Fitting a minibinder to a bacterial acetyltransferase

The chemical problem at this site is that greasy and charged side chains sit side by side on a surface built largely of beta strands. A binder has to cover methionine, valine and leucine while giving nearby arginines and glutamates either a partner or access to water. The target was bacterial [ribosomal protein bS18]-alanine N-acetyltransferase, and the binder was a 73-residue helical miniprotein. Every structure here, and every verdict on binding, was computed rather than measured.

Target sequence: MSERQLRDAEPRDLDQLLEIERAQFPEPWTRSMLLDEIGNHDSRRYRVLELAGEILGYAGVMFVLGDELHLNSIATKPGFEGSGVARALMDDLIFDAENRGVARATLEVAASNERAQRLYYHYGFSPVGVRRRYYSLTGEDALIMWAHWDEPKA

Starting binder: GKLDLFEYMDRILDPDDPEDVELMERLYEIMENGGTKEEFLAAVYEKYPEAEDYDPHELISEIIRLLRRYFRR

Predicted complex (target, then binder):
Amino acid sequence: MSERQLRDAEPRDLDQLLEIERAQFPEPWTRSMLLDEIGNHDSRRYRVLELAGEILGYAGVMFVLGDELHLNSIATKPGFEGSGVARALMDDLIFDAENRGVARATLEVAASNERAQRLYYHYGFSPVGVRRRYYSLTGEDALIMWAHWDEPKA
Amino acid sequence: GKLDLFEYMDRILDPDDPEDVELMERLYEIMENGGTKEEFLAAVYEKYPEAEDYDPHELISEIIRLLRRYFRR
């Protein structure tokens, strides 16, 4: 029985990543932008969850100025929502952040994206503000959220 | 009174202002070349000294969010 595997995104993944990107985001990355992101191992880390050649989801971060990460993308392939894909990717990114000594993270999320918001609350993110009309194609607001993983938990 | 940080961000780093574009390019280079928070903030405060009134961690993060969006290609 095949098992799901976490690994770094590779150029051979681009068609599947773009399919997921276009399905899940109002302002999707272009092919060349995503290729540049997955190839930038100095300040970016893009990971996929794979099962037998099928990409079930991916996530990417940018490490910033020594002690923060910005979550650029996290997305689940349509049809696999609720099967633990996003949680597996988040667990992987947090484990990597801990190993790097990075304890603070931020993201922006569409105000209407309740599923993603629930995921982020589970991982200790909370809203700190709203950027109005952040998504230029849809005119939708973004919630700005932070997590502080170096603080004692209750 | 003082604008909140998100309102303040609407007032600085205007992509239609050549001096702000030059500053944004400078800040992006500091970020990409492994610069420090001190170097980043010093560049911001050189043009925008009133930015010292905001929490430096939050300010840096919101500027980086703006830079990521502006330099997305």
């Amino acid at each position: 029985m095949s098992e799901r595997q976490l690994r770094d995104a590779e150029p051979r993944d681009l068609d599947q990543l773009l399919e997921i990107e276009r399905a899940q985001f109002p302002e999707p990355w272009t092919r060349s932008m995503l290729l540049d992101e997955i190839g930038n191992h100095d300040s970016r880390r893009y990971r996929v969850l794979e099962l037998a050649g099928e990409i079930l989801g991916y996530a990417g971060v940018m490490f910033v100025l020594g002690d923060e990460l910005h979550l650029n993308s996290i997305a689940t392939k349509p049809g696999f929502e609720g099967s633990g894909v996003a949680r597996a990717l988040m667990d992987d990114l947090i484990f990597d952040a801990e190993n790097r000594g990075v304890a603070r993270a931020t993201l922006e999320v569409a105000a209407s994206n309740e599923r993603a918001q629930r995921l982020y609350y589970h991982y200790g993110f909370s809203p700190v503000g709203v950027r109005r009309r952040y998504y230029s194609l849809t005119g939708e607001d973004a919630l700005i959220m932070w997590a502080h993983w170096d603080e004692p938990k209750a | 009174g003082k604008l909140d940080l998100f309102e303040y961000m609407d007032r600085i780093l205007d992509p239609d202002d050549p001096e702000d574009v030059e500053l944004m390019e400078r800040l992006y280079e500091i970020m990409e070349n492994g610069g420090t928070k001190e170097e980043f903030l010093a560049a911001v405060y050189e043009k925008y000294p009133e930015a010292e009134d905001y929490d430096p961690h939050e300010l840096i993060s919101e500027i980086i969010r703006l830079l990521r969006r502006y330099f997305r290609r």

A script chose the swaps and applied them to the current lead, initially the starting binder. Residues belong to the binder unless marked as the target's.

1. Phe6Met + Glu32Tyr + Arg65Lys + Arg72Gly left the predicted hold on the target much looser than the current lead's. In the lead, Phe6 on helix 1 rested against target Val128, Gly129, Arg131 and Ile144. Glu32 on helix 2 paired with target Arg44, while Arg65 and Arg72 on helix 5 paired with target Glu108 and Glu27, respectively. The mutant could not be placed reliably, perhaps because it removed two salt bridges and altered a third.

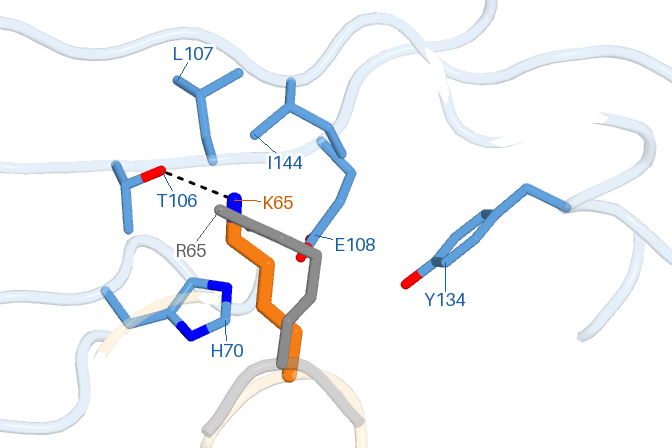
Arg65Lys near target Thr106, Glu108 and Tyr134, with the old side chain gray, the new one orange and target residues blue. The close-ups each come from a single predicted structure, whose polar contacts are dashed; the text follows the consensus of the predictions, so the two can differ.

2. Ile64Phe + Arg65Asp: predicted binding held steady, and the lead was kept. On helix 5, Phe64 retained isoleucine's contacts with target Val64 and His70 and also reached target Met62. Asp65 put a negative charge beside target Glu108 but found a salt bridge with target Arg131, while Phe6 lost most of its packing. Gains and losses may have cancelled.

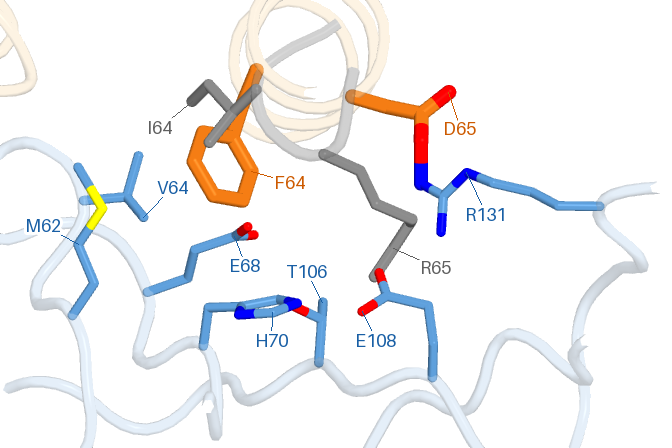
Arg65Asp and Ile64Phe with target Met62, Val64, Glu108 and Arg131.

3. The predicted outcome of Glu32Gln + Arg65Tyr was a loss of binding. No dependable complex emerged, so only the old contacts offered a clue. Glutamine and tyrosine can form hydrogen bonds, but neither carries the charge that had complemented target Arg44 or Glu108. Either swap could have been responsible.

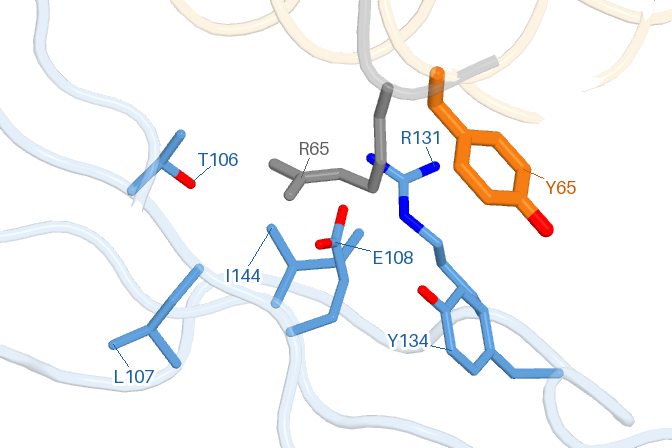
Arg65Tyr beside target Glu108, Arg131 and Tyr134.

4. Phe6Pro + Asp53Glu + His57Asn + Ile64Met left the modelled grip about as it was, and none was adopted. Pro6 and Met64 only grazed surfaces their predecessors had covered, Asn57 preserved histidine's hydrogen bond to target Arg104, and position 53 on helix 4 had no lasting contact. New hydrogen bonds, from Tyr28 to target Arg44 and Arg68 to target His70, may have offset the thinner packing.

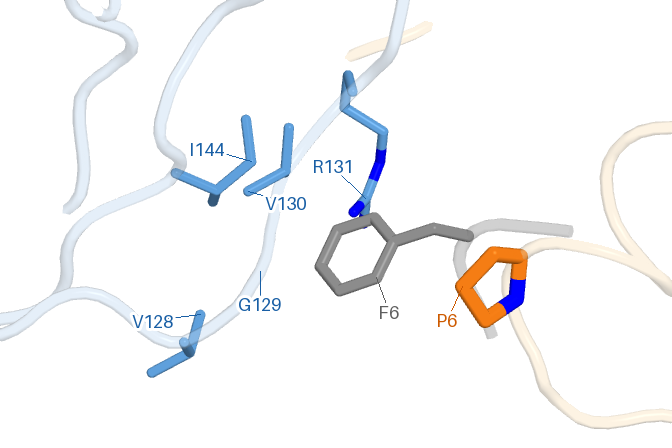
Phe6Pro against target Val128, Gly129, Arg131 and Ile144.

5. Phe6Met + Asp10Gln + Glu62Phe + Arg65Leu: computed binding deteriorated versus the current lead. Asp10 had been peripheral, but Glu62 and Arg65, a turn apart on helix 5, had paired with target Arg131 and Glu108. Hydrophobic replacements could have shielded those target charges from water without compensating them, although there was no trustworthy structure to check.

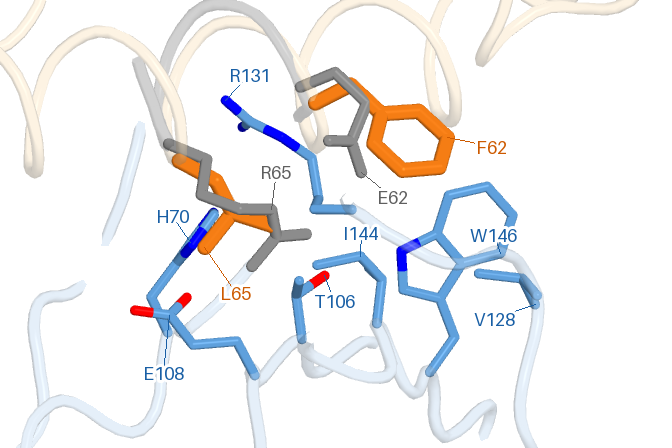
Arg65Leu and Glu62Phe with target Glu108, Arg131 and Ile144.

6. The outcome of Gly35Leu + Ile60Val + Ser61Lys + Arg72Ile was a large loss of predicted binding. Loop residue Gly35 and helical Ile60 had only brushed target Leu65. Ser61 had hydrogen-bonded to target Glu68 and lain against target Trp146, where lysine may have been too long. Ile72 could not replace arginine's salt bridge either. With the docking uncertain, these remained guesses.

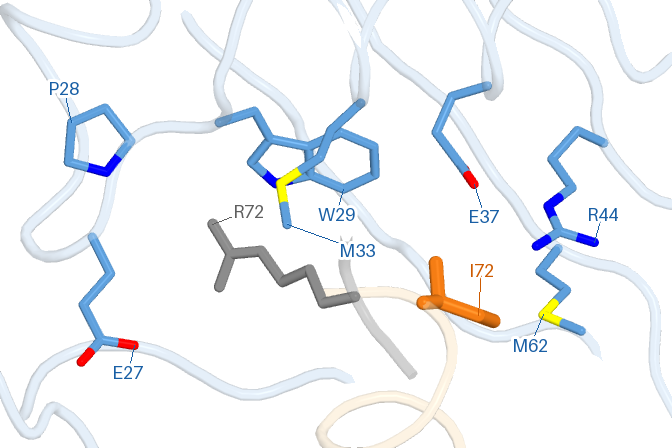
Arg72Ile near target Glu27, Trp29 and Met33.

7. Tyr28Ile + Arg69Thr + Arg73Met left the predicted hold essentially unchanged, so the lead stayed. Arg69 had paired with target Glu27 and both leaned on target Tyr134 and bonded to its backbone; Thr69 made just a hydrogen bond to that tyrosine. Positions 28 and 73 were marginal before and after. Arg68 gained a hydrogen bond to target His70, and the charge at 69 appeared dispensable here.

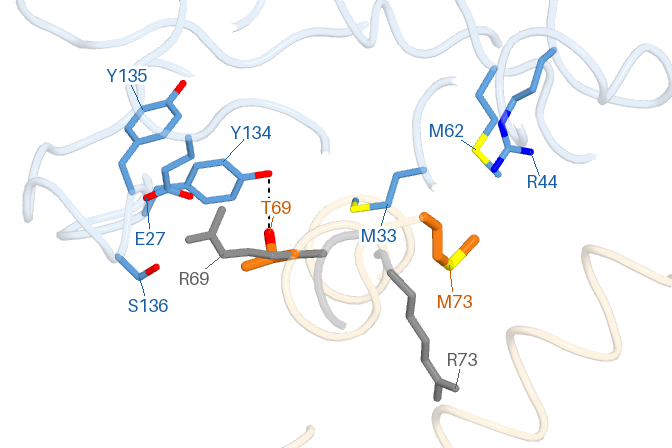
Arg69Thr and Arg73Met with target Glu27, Met33, Arg44 and Tyr134.

8. Glu62Arg + Ile64Leu + Arg69Tyr: modelled binding deteriorated sharply, with no convincing docked arrangement. Reversing the charge at 62 would have turned attraction to target Arg131 into repulsion, a plausible cause. However, leucine also changed the shape facing target Val64 and His70, and tyrosine removed the charge facing target Glu27.

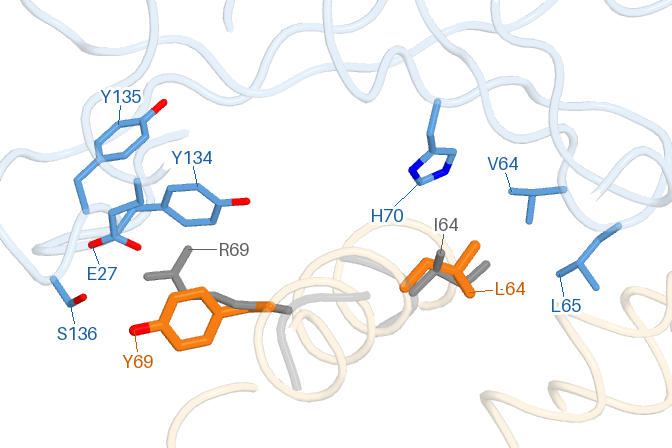
Arg69Tyr and Ile64Leu with target Glu27, Val64, His70 and Tyr134.

9. The outcome of Arg65His + Arg68Tyr was no real change in predicted binding, and the pair was dropped. Both arginines had formed salt bridges with target Glu108. His65 instead hydrogen-bonded to it and kept the bond to target Thr106, while Tyr68 settled against target His70 and Asn72. Hydrogen bonding and packing could apparently stand in for charge pairing in this patch.

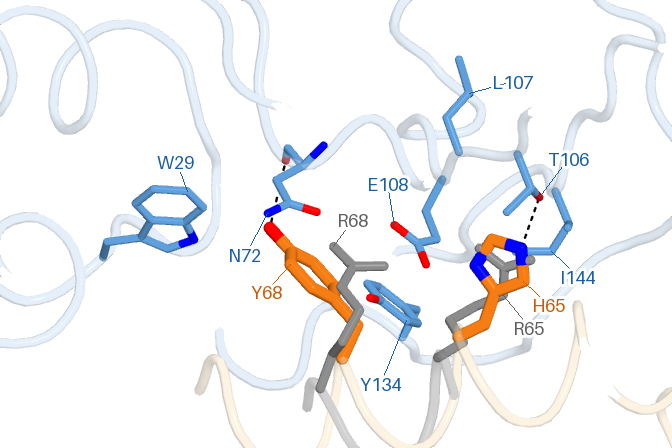
Arg65His and Arg68Tyr among target Asn72, Thr106 and Glu108.

10. Glu32Lys + Glu62Val + Ile64Val + Arg69Tyr left the computed hold looser than the lead's. Salt bridges to target Arg44, Arg131 and Glu27 all lost their binder partners, and Lys32 would have faced a like charge. The complex was too uncertain to show how the smaller Val64 fitted, and its effect could not be separated from the rest.

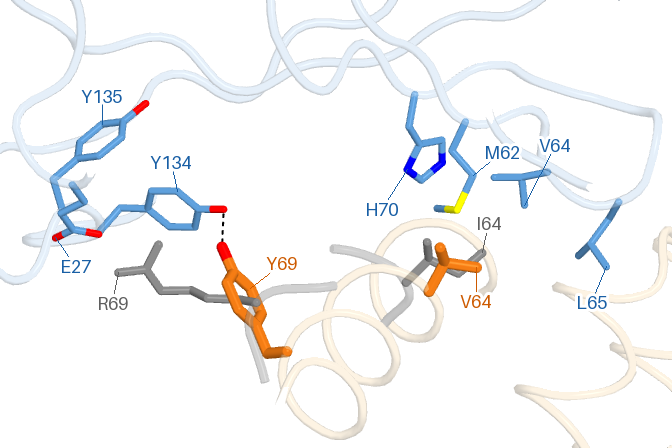
Ile64Val and Arg69Tyr near target Val64, His70, Glu27 and Tyr134.

11. Phe6Glu + His57Asn + Arg72Lys + Arg73Glu: binding was predicted to weaken, and no reliable placement was found. Asn57 had been tolerated in mutant 4, which pointed tentatively to the others. Glu6 would have brought a carboxylate to a partly greasy patch, and Glu73 made the binder's tail less positive near target Glu27.

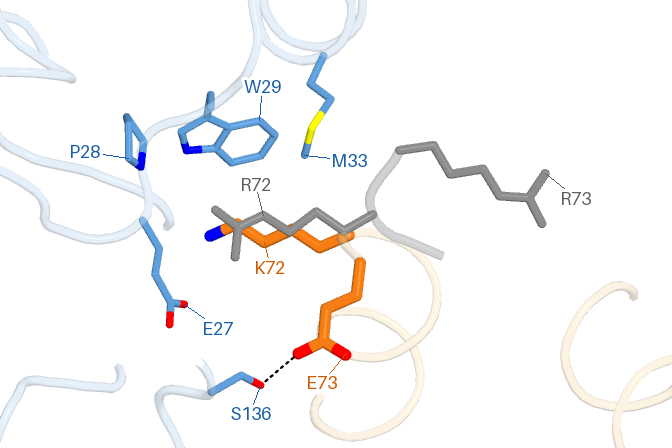
Arg72Lys and Arg73Glu beside target Glu27, Trp29 and Met33.

12. The computed outcome of Lys37Asn + Glu62Ile + Arg69Val was a severe loss of binding. From helix 3, Lys37 had done two jobs, lying against target Leu65 and pairing with target Asp67. Short, neutral asparagine seemed ill suited to either. The other swaps removed the charges facing target Arg131 and Glu27, so the damage may have been cumulative; the new contacts were unresolved.

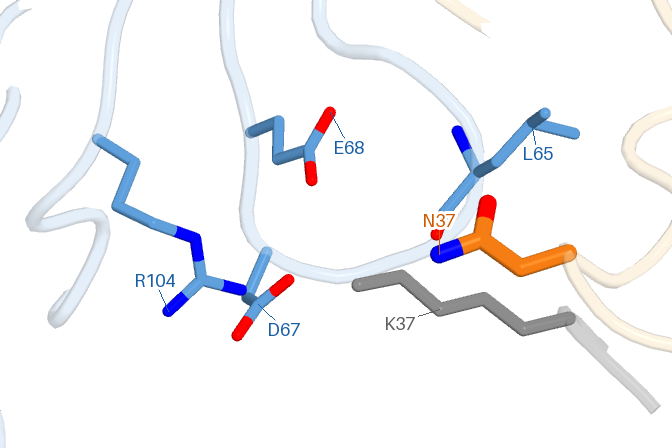
Lys37Asn with target Leu65, Asp67, Glu68 and Arg104.

13. Glu32Arg + Arg65Met + Arg72Phe loosened the predicted grip relative to the lead. Arg32 would have confronted target Arg44. Methionine and phenylalanine could in principle mimic the packing of the two arginines, but not their salt bridges to target Glu108 and Glu27. Poorer charge matching was a likely explanation, though no firm model supported it.

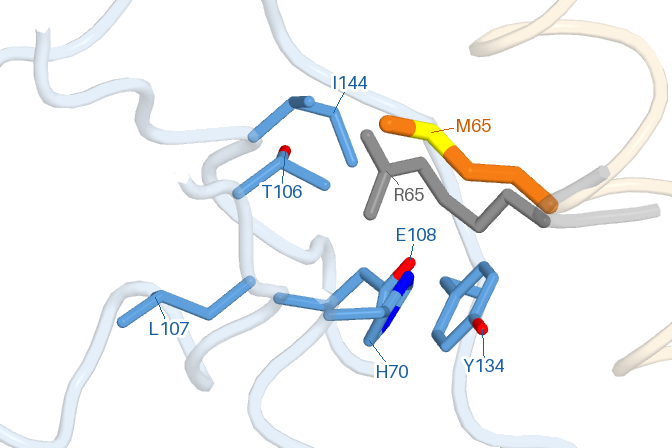
Arg65Met near target Thr106, Glu108, Tyr134 and Ile144.

14. His57Tyr + Ser61Gly + Ile64Val: predicted binding improved, and this mutant became the current lead. Tyr57 lay against target Arg104 without histidine's hydrogen bond, Gly61 gave up serine's bond to target Glu68, and Val64 still met target Val64 and His70. Arg69 also lost its salt bridge. The contacts did not explain the gain, though smaller side chains at 61 and 64 may have let helix 5 seat more comfortably.

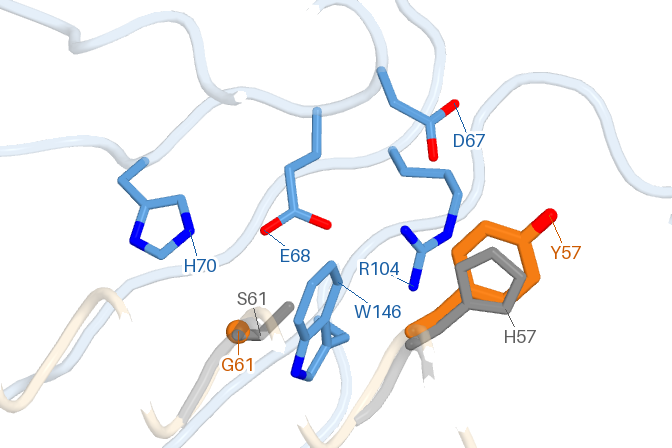
His57Tyr and Ser61Gly with target Glu68, Arg104 and Trp146.

15. The outcome of Arg69Lys + Arg72Ala was a gain in modelled binding, and both were carried forward. Lys69 kept the contacts with target Tyr134 and restored the salt bridge to target Glu27. Arg72 had by then only rested on target Met33, so alanine probably sacrificed little. Elsewhere, Tyr57 and Ile60 met target Glu68 and Glu58 met target Trp146, while Arg68 lost its pairing with target Glu108. Neither swap could be credited alone.

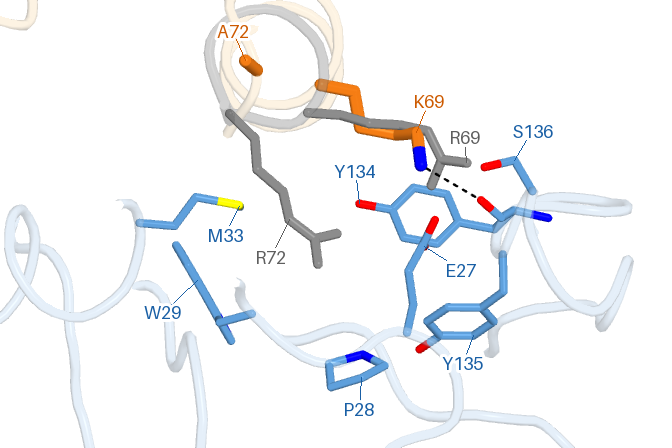
Arg69Lys and Arg72Ala near target Glu27, Met33 and Tyr134.

16. Leu5Ile + Met31Val + Lys47Arg + Glu58Leu left the predicted hold tighter, and all four entered the lead. On helix 2, Met31 had engaged target Met62, whereas Val31 covered target Met62, Val64 and Leu65. Tyr28 and Arg68 gained hydrogen bonds to target Arg44 and His70, although Tyr57 and Ile60 lost some packing. Leu58 merely skimmed target Trp146, and positions 5 and 47 had no stable contacts. Valine's fit on the hydrophobic patch was the most visible explanation, but it was not tested alone.

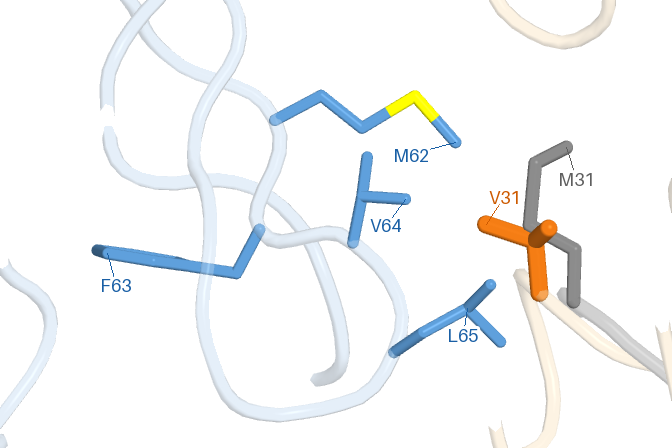
Met31Val against target Met62, Phe63, Val64 and Leu65.

17. Glu32Leu + Glu62Lys + Arg65Lys: computed binding fell steeply versus the current lead, leaving no credible complex. In that lead, Glu32 hydrogen-bonded to target Asn40 and Ser43 as well as pairing with target Arg44, none of which a leucine side chain can do. Lys62 probably repelled target Arg131, and Lys65 kept the charge but lacked arginine's broad hydrogen-bonding group.

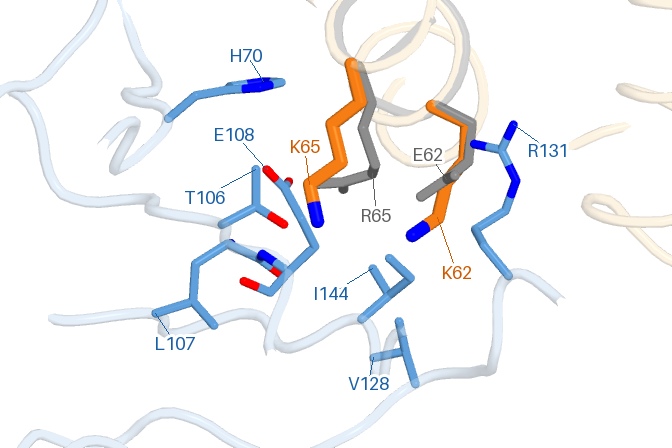
Arg65Lys and Glu62Lys laid onto the earlier design's pose, with target Thr106, Glu108 and Arg131.

18. The outcome of Tyr28Gln + Lys37Tyr + Val64Leu + Arg68His was a large predicted loss of binding. Arg68 had reached target Met62, His70, Asn72 and Glu108, probably too wide a span for histidine. Tyr37 could not form the salt bridge to target Asp67, and the other swaps altered residues facing target Arg44 and Val64. Without a dependable structure, the blame could not be divided.

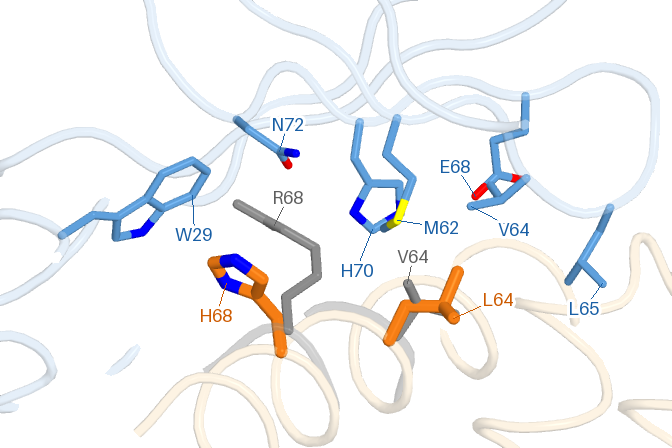
Arg68His and Val64Leu among target Met62, Val64, His70 and Asn72.

19. Phe6Lys + Phe40Asn + Tyr57Arg left the modelled hold far looser, with the binder's position uncertain. Three aromatic contacts were replaced together. Lys6 and Arg57 would have put positive charges beside target Arg131 and Arg104, while Asn40 on helix 3 offered a polar amide to target Leu65. Repulsion and lost hydrophobic cover probably both contributed.

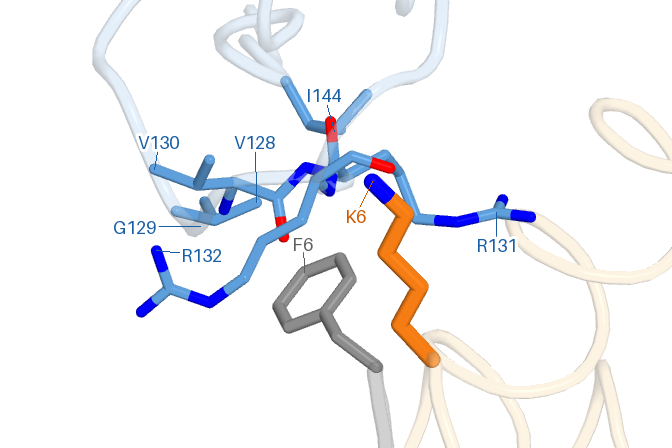
Phe6Lys laid onto the earlier design's pose, with target Val128, Arg131 and Ile144.

The best design was mutant 16, predicted to bind far better than the start and with a confidently modelled interface. It accumulated the swaps of mutants 14, 15 and 16: Leu5Ile + Met31Val + Lys47Arg + His57Tyr + Glu58Leu + Ser61Gly + Ile64Val + Arg69Lys + Arg72Ala.

Final binder: GKLDIFEYMDRILDPDDPEDVELMERLYEIVENGGTKEEFLAAVYERYPEAEDYDPYLLIGEIVRLLRKYFAR

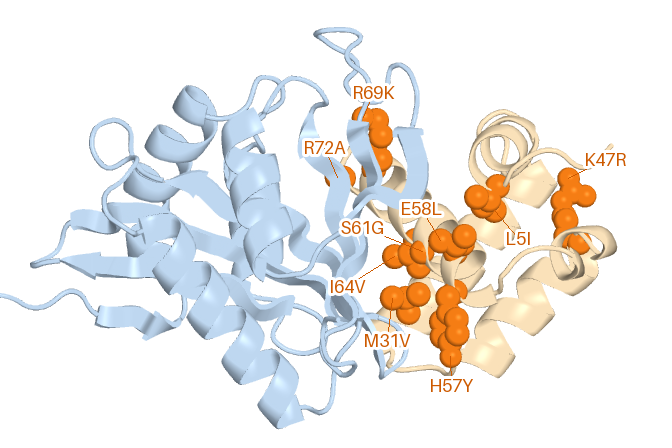
The whole final complex, with the target pale blue, the binder pale orange and side chains that differ from the start as orange spheres.

The predictions favored a hydrophobic center with matched charges around it. Val31, Phe40, Ile60 and Val64 covered the patch formed by target Met62, Val64 and Leu65. Glu32 and Glu62 answered target Arg44 and Arg131, and Lys37 answered target Asp67. Every mutant that replaced one of those three charged residues lost predicted binding, although each carried other swaps too.

Along helix 5, the models favored tyrosine at 57 against target Arg104, small residues at 61, 64 and 72, and lysine at 69 beside target Tyr134, all as parts of combinations. Arg65 and Arg68 served the polar patch around target Glu108, but were replaceable: Asp65 with Phe64 broke even, as did His65 with Tyr68. Phe6 supplied packing near target Val128, though proline was tolerated in one combination.

By these predictions, the things to avoid were positive charges facing the target's arginines, hydrophobic replacements for Glu32, Glu62 or Arg65, and stripping several aromatic contacts at once.